# Antibody Fv design against a rhodanese-related sulfurtransferase

The target was a rhodanese-related sulfurtransferase from Bacillales: MDILNWLEHWFHNNCNGDWEHCHGIRIGTLDNPGWCVEISLFETYLEDSPFRNVKIERSNDDWIHCTAEDNVFKGYGGVKNLEEILNIFRKWASG

Starting Fv, numbered sequentially along each chain: VH: EVQLVESGGGLVQPGRSLRLSCTTSGFKFNYRALSWFRQAPGKGLEWVGFIEPEVVGATAEYAAFVKGRFTISRDDSRSIAYLQMTSLKPEDTAVYYCSRYRYGPVPKSYWGQGTLVTVSS VL: DILMTQTPLSLSVTPGQPASISCKSSQSLLDLTAIIDLYWYLQKPGQSPQLLIYEVSNRASGVPERFSGSGSGTDFTLKIRRVEAEDVGVYYCMQDSLLPYTFGQGTKVEIK

The two are predicted to dock like this:
């Protein structure tokens, strides 16, 4: 299953008429340029789950920084790193 | 207490099929990936494949040597994973293990005791 | 597929002496974490495998401090500072950075 279909399934599983309005998923761009990914973990099975922070720096345009502080997964990266950020989340979320 | 128990092993003839089961307890199976490994007698460990939870699409991945012949499935309501083996070959003879891949504050692997599959004429 | 090569394949150690096991990957391990997803397992005689080290150098829960892991890129090492009788068995490295996941051939550790 490709990463976008996986993310759609994960998102759908957490939709209950309330979570998606109060929390949800945000994917946007950075001015640097790059990507930011924020996924609320509140009221999901990942709430309070441990996450080992990720910091990968391969070049100015190829980097990733992921944390899961305060029940929000936050992934930041360079212009070509969106899929890598999402795959970090997938691997962690499936355990 | 986390437990994984493999069953369904035995002697089968080449070309036949066999289904292994992994019965789990002591953790929330419906949120966890489950992996299969094998070990031929006197040989090393090999990864067979894994399957993700049903709630995220039950995606499975396989080692090249079993792709197309083995299928991993799961029944999350019963906390059971399966390994369906078809077109069995003598080189598939091994102890088969199921294992819950890392989760928690410190990664810890949980393995069953294994079930022996012997493929012989 | 990434080939994991262990050396030595067999090791005889006097109790209380150090032991060192090498694991080399056929290509540099790419990783979705800050470090490489490289594991060390011990399989004691007649038992299922148990995790010793994850992410190259982190000890799993309950693993004695005499075990340590190190390395990067293609070269990884497991060290046992002072081997004890309970450390007998076969040690495996494993990578899960890239599919398919692969193990080394194993290193059998025996007491002299």
């Amino acid at each position: 299953m490709d990463i976008l279909n996986w993310l759609e399934h994960w998102f759908h599983n957490n939709c209950n008429g309330d979570w998606e309005h109060c929390h949800g998923i945000r994917i946007g761009t950075l001015d640097n340029p790059g990507w930011c990914v924020e996924i609320s973990l509140f009221e999901t099975y990942l709430e309070d789950s441990p996450f080992r922070n990720v910091k990968i720096e391969r070049s100015n345009d190829d980097w990733i920084h992921c944390t899961a502080e305060d029940n929000v997964f936050k992934g930041y990266g360079g212009v070509k790193n969106l899929e890598e950020i999402l795959n970090i989340f997938r691997k962690w979320a499936s355990g | 207490e986390v437990q994984l128990v493999e069953s369904g092993g035995g002697l089968v003839q080449p070309g036949r099929s066999l289904r292994l089961s992994c019965t789990t307890s002591g953790f929330k199976f419906n949120y966890r990936a489950l992996s299969w490994f094998r070990q031929a007698p006197g040989k090393g460990l090999e990864w067979v494949g894994f399957i993700e939870p049903e709630v995220v699409g039950a995606t499975a991945e396989y080692a090249a040597f079993v792709k197309g012949r083995f299928t991993i499935s799961r029944d999350d309501s019963r906390s059971i994973a399966y390994l369906q083996m078809t077109s069995l070959k003598p080189e598939d003879t091994a102890v088969y293990y199921c294992s819950r891949y890392r989760y928690g504050p410190v990664p810890k692997s949980y393995w069953g005791q294994g079930t022996l599959v012997t493929v012989s004429s | 597929d990434i080939l994991m090569t262990q050396t030595p394949l067999s090791l005889s150690v006097t109790p209380g002496q150090p032991a060192s096991i090498s694991c080399k990957s056929s290509q540099s391990l790419l990783d979705l974490t800050a470090i490489i997803d490289l594991y060390w397992y011990l399989q004691k005689p007649g038992q299922s495998p148990q995790l010793l080290i994850y992410e190259v150098s982190n000890r799993a829960s309950g693993v004695p401090e005499r075990f340590s892991g190190s390395g990067s890129g293609t070269d990884f090492t497991l060290k046992i500072r002072r081997v004890e009788a309970e450390d007998v068995g076969v040690y495996y490295c494993m990578q899960d950075s890239l599919l398919p996941y692969t193990f080394g051939q194993g290193t059998k550790v025996e007491i002299k």

All structures and binding effects were computed, not measured.

## Trial 1

Methionine went in place of heavy Tyr101, which grazed target Gly95. The predicted consequence was weaker binding. No reliable complex emerged, and so faint an original contact did not explain the loss.

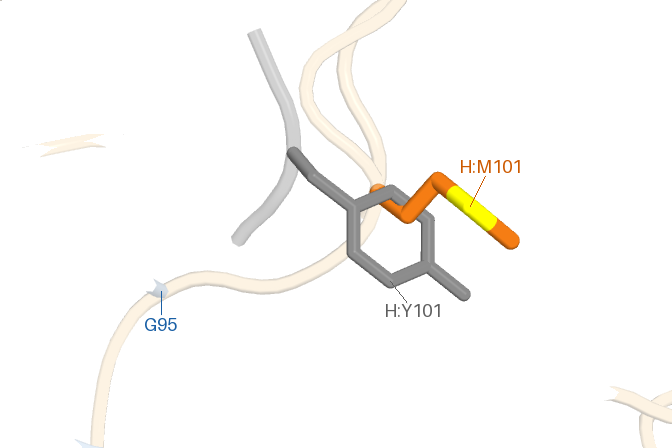
Methionine (orange) in place of heavy Tyr101 (gray), near target Gly95 (blue). Dashes in these pictures mark polar contacts in a single prediction; the description keeps to bonds found in a majority of the models.

## Trial 2

Leucine went in place of heavy Val56, which rested against target Trp6 and Trp10. Carrying it, the binder was expected to attach far less firmly. Its placement became uncertain, perhaps because the tryptophans left no room for a longer side chain.

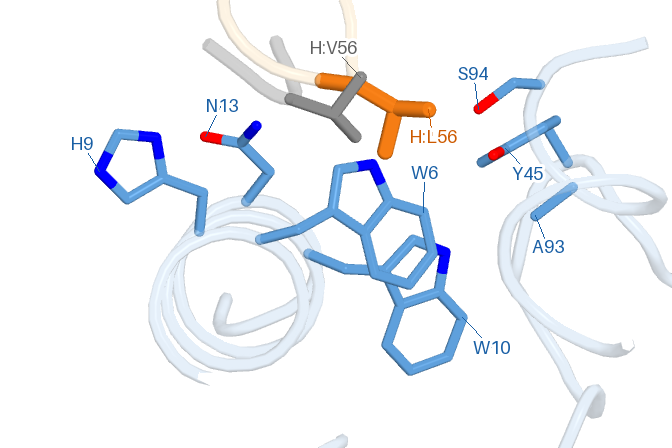
Leucine in place of heavy Val56, near target Trp6, His9 and Trp10.

## Trial 3

Glutamate went in place of heavy Pro105, which lay against target Pro50, and leucine in place of light Ala34, which brushed target Val54 and Ile56. The computed call was that binding went up, and both replacements were kept.

Light Leu34 nestled among target Ile56, Arg58, Asp62, Trp63 and Ile64. It and light Ile35 gained backbone hydrogen bonds to target Glu84, although light Asp96 lost one to target Lys91. Heavy Glu105 only skimmed target Pro50 and Arg52. Burying more nonpolar surface plausibly helped, but neither replacement was tested alone.

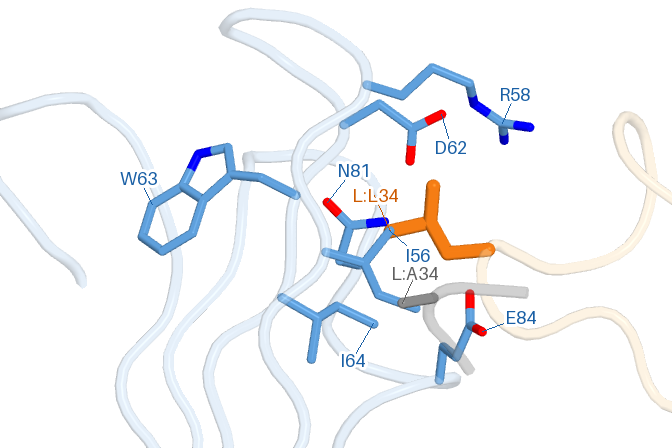
Leucine in place of light Ala34, near target Ile56, Trp63 and Glu84, with the old binder overlaid on the new pose.

## Trial 4

Glycine went in place of heavy Arg100, which hydrogen-bonded to the backbone of target Gly95. Compared with the best design so far, this was predicted to reduce affinity sharply. No dependable pose resulted. Glycine removed the bonding side chain and may also have loosened the loop.

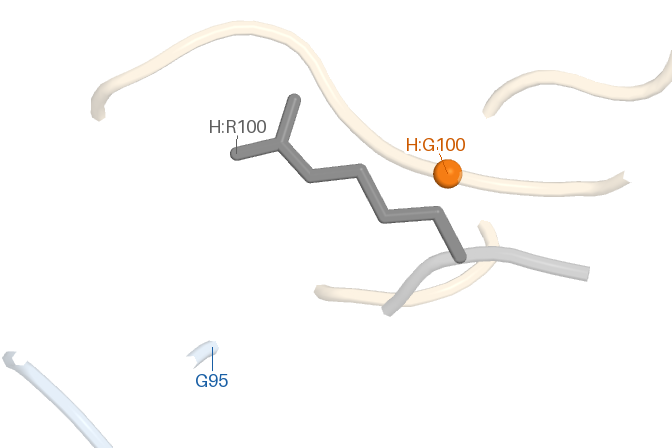
Glycine in place of heavy Arg100, near target Gly95.

## Trial 5

This trial put isoleucine in place of heavy Val55, leucine in place of heavy Glu105 and serine in place of light Thr33. On the target, the valine touched Asn13, the glutamate grazed Pro50 and Arg52, and the threonine met Glu84. With these replacements present, modelled binding appeared greatly diminished.

Heavy Ile55 added target Tyr45 and heavy Leu105 reached target Phe51, but light Ser33 scarcely met target Glu84, and heavy Tyr103 left target Lys91. The losses may have outweighed the gains.

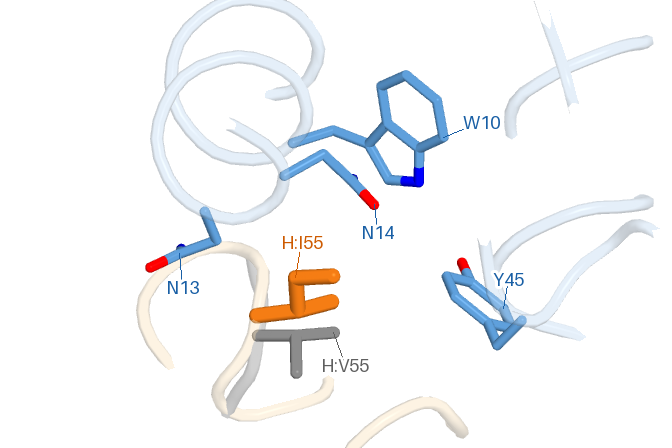
Isoleucine in place of heavy Val55, near target Asn13 and Tyr45.

## Trial 6

Alanine went in place of heavy Tyr103, leucine in place of heavy Gly104 and glutamine in place of light Asp37. On the target, the tyrosine leaned on Lys91 and Gly95, the glycine skimmed Pro50, Arg52 and Trp92, and the aspartate salt-bridged Lys91. With all three, the predicted grip was much worse. The binder could not be placed confidently; lost packing, crowding or lost charge pairing could each have contributed.

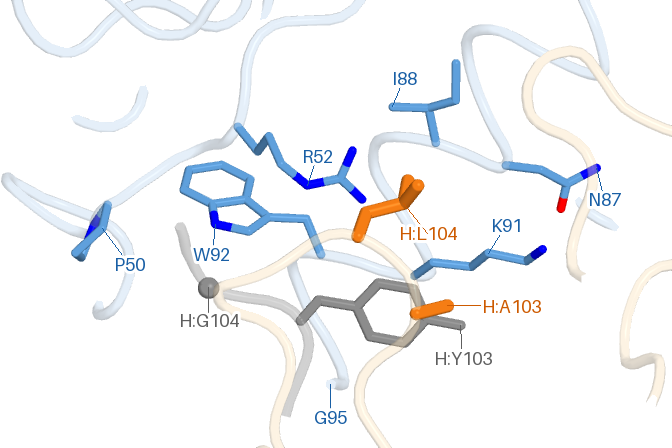
Alanine and leucine in place of heavy Tyr103 and Gly104, overlaid on the earlier pose near target Lys91 and Trp92.

## Trial 7

Tyrosine went in place of heavy Arg100, a hydrogen-bond donor to target Gly95. The modelled consequence was that binding worsened. The tyrosine found no stable partner, and light Thr33 and Ile35 lost contacts with target Glu84. Although other contacts formed, this and the glycine result suggested that arginine's reach and charge suited the end of the target chain.

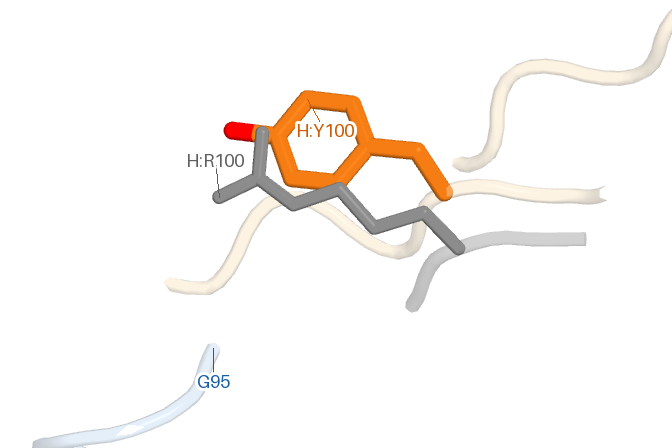
Tyrosine in place of heavy Arg100, near target Gly95.

## Trial 8

Threonines went in place of heavy Pro53 and Arg100, which contacted target Ser94 and Gly95 respectively, and isoleucine in place of heavy Glu105, which brushed target Pro50 and Arg52. Carrying these, the binder was predicted to attach much more weakly. No trustworthy complex formed. Losing the arginine was a likely contributor, given its single replacements.

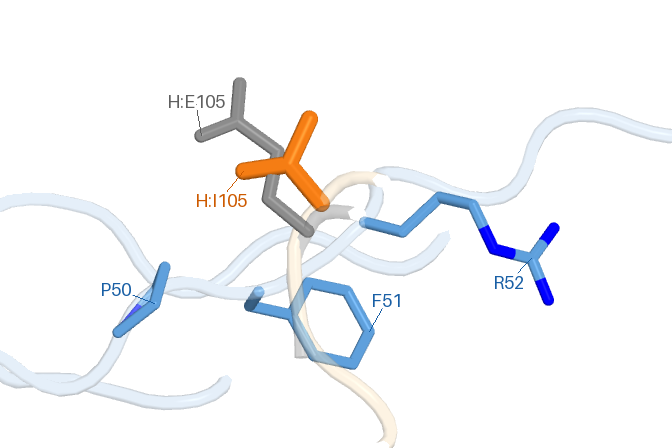
Isoleucine in place of heavy Glu105, near target Pro50, Phe51 and Arg52.

## Trial 9

Lysine went in place of heavy Arg32, which hydrogen-bonded to the target backbone at Ala93 and Gly95, and arginine in place of light Leu34, which filled the patch around target Ile56 and Trp63. The computed call was that binding fell steeply. The pose was unresolved, possibly because of charge on a partly nonpolar patch or lysine's more limited hydrogen bonding.

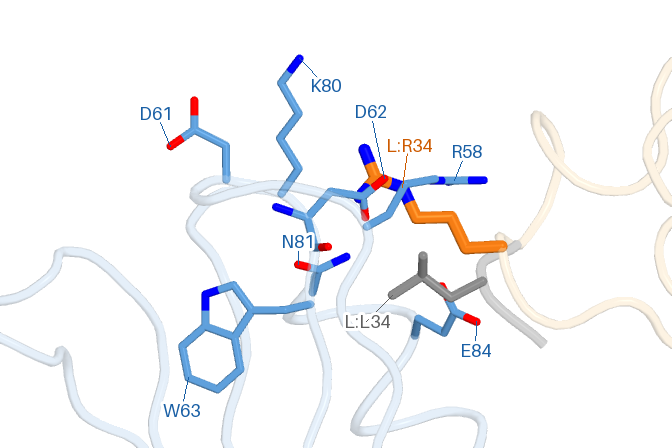
Arginine in place of light Leu34, overlaid on the earlier pose near target Arg58, Asp62 and Trp63.

## Trial 10

Lysine went in place of light Tyr101, which had no lasting target contact. Against the best design so far, this was predicted to enhance affinity, and it was carried forward. The lysine made no consistent contact either, so the contacts left the gain unexplained.

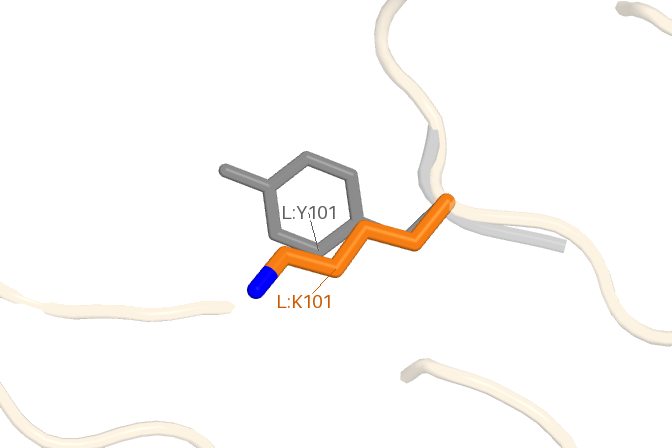
Lysine in place of light Tyr101, with no target residue close enough to draw.

## Trial 11

Histidine went in place of heavy Arg32, which bonded to target Ala93 and Gly95, and aspartate in place of heavy Glu52, which hydrogen-bonded to target Trp6 and salt-bridged target Arg90. In their presence, predicted binding appeared severely diminished. No convincing pose was found. Shortening both side chains may have strained the fit in this background, but their effects were not separated.

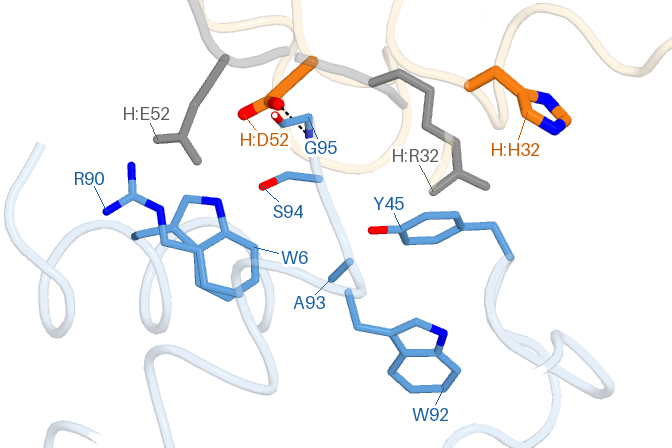
Histidine and aspartate in place of heavy Arg32 and Glu52, near target Trp6, Arg90 and Gly95.

## Trial 12

Arginine went in place of heavy Tyr31, which sat against target Tyr45. With it, the modelled binder gripped worse. The arginine still met that tyrosine, but heavy Val55 lost target Asn13. An aromatic ring probably fitted better than a flexible, charged chain.

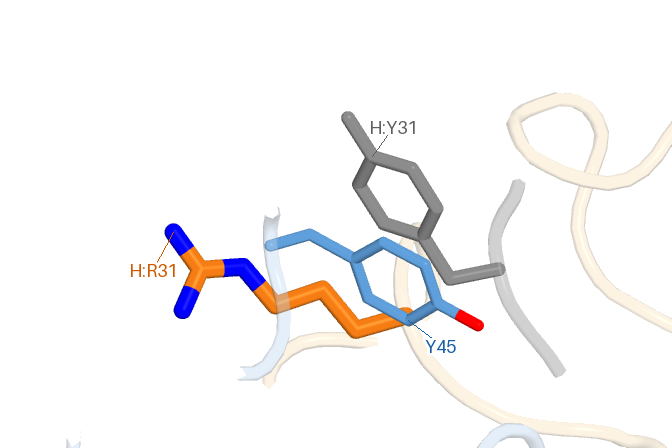
Arginine in place of heavy Tyr31, near target Tyr45.

## Trial 13

Arginine went in place of light Tyr54, a framework residue lying against target Arg52. The predicted consequence was far weaker binding. The contact persisted but now brought two positive charges together, making repulsion the likely cause.

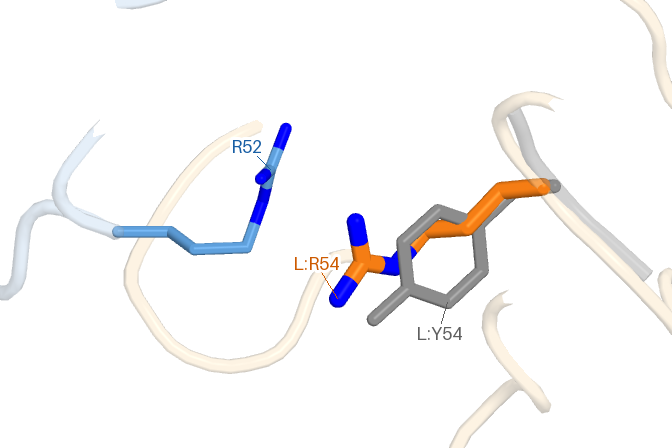
Arginine in place of light Tyr54, near target Arg52.

## Trial 14

The heavy chain received leucine in place of Ala33, aspartate in place of Glu52 and methionine in place of Val55. On the target, the alanine bonded backbone to backbone with Ser94, the glutamate engaged Trp6 and Arg90, and the valine touched Asn13. Carrying all three, the binder was expected to attach more firmly, and they were kept.

The links to target Ser94 and Arg90 survived, though the hydrogen bond to target Trp6 did not. Heavy Met55 spanned target Asn13 and Tyr45, and heavy Val56 added target His9. Broader packing may have helped, but the credit belonged to the combination.

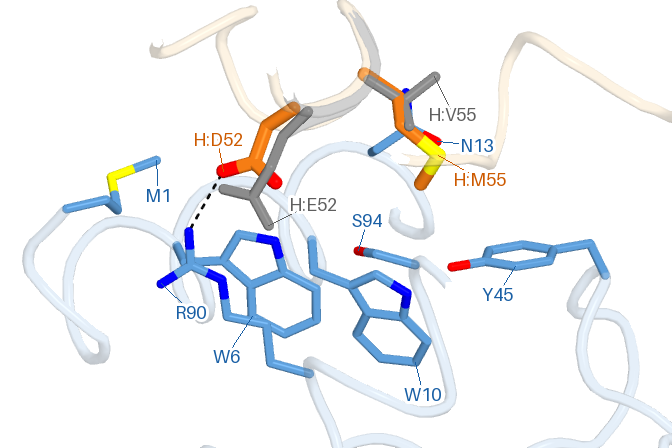
Aspartate and methionine in place of heavy Glu52 and Val55, near target Asn13, Tyr45 and Arg90.

## Trial 15

Histidine went in place of heavy Arg32, leucine in place of heavy Pro53 and serine in place of light Thr33. On the target, the originals respectively bonded to Gly95, grazed Ser94 and rested on Glu84. The computed call was that binding went down.

Heavy His32 kept its bond and heavy Leu53 pressed against target Ser94. However, light Ser33 hardly reached target Glu84, heavy Arg100 lost target Gly95, and light Ile35 lost target Ile56, which may have outweighed the added contacts.

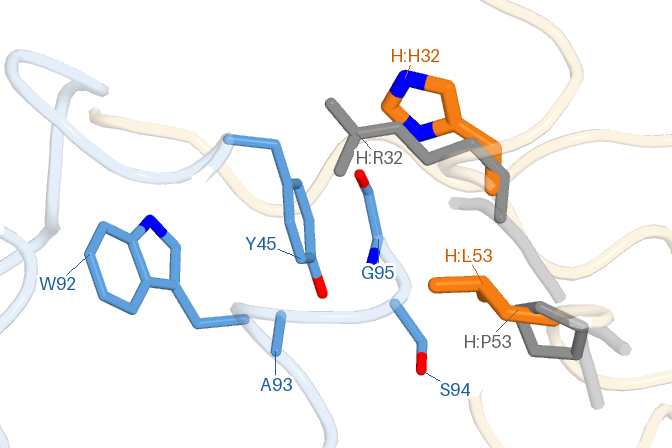
Histidine and leucine in place of heavy Arg32 and Pro53, near target Ser94 and Gly95.

## What the predictions favored

The best design overall came from trial 14: VH: EVQLVESGGGLVQPGRSLRLSCTTSGFKFNYRLLSWFRQAPGKGLEWVGFIDPEMVGATAEYAAFVKGRFTISRDDSRSIAYLQMTSLKPEDTAVYYCSRYRYGEVPKSYWGQGTLVTVSS VL: DILMTQTPLSLSVTPGQPASISCKSSQSLLDLTLIIDLYWYLQKPGQSPQLLIYEVSNRASGVPERFSGSGSGTDFTLKIRRVEAEDVGVYYCMQDSLLPKTFGQGTKVEIK

It carried heavy Leu33, Asp52, Met55 and Glu105 with light Leu34 and Lys101. It was predicted to bind far better than the start, through a confidently modelled interface.

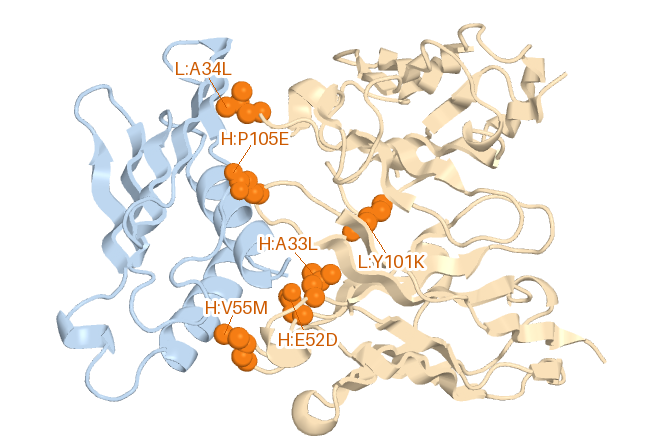
The final complex, with the target pale blue, the binder pale orange and changed side chains as orange spheres.

The predictions favored nonpolar side chains of suitable size: light Leu34 by target Ile56 and Trp63, heavy Met55 across target Asn13 and Tyr45, and compact heavy Val56 against target Trp6 and Trp10. The first two were supported only in combinations. Acids at heavy 52, light 37 and light 55 paired with target Arg90, Lys91 and Arg52, respectively. Heavy Arg32 and Arg100 held the backbone of target Gly95, while tyrosines at heavy 31, heavy 103 and light 54 covered target Tyr45, Lys91 and Arg52.

They disfavored leucine at heavy 56, methionine at heavy 101, arginine at heavy 31 or light 54, and every tested replacement of heavy Arg100. Added contacts alone did not ensure better predicted binding.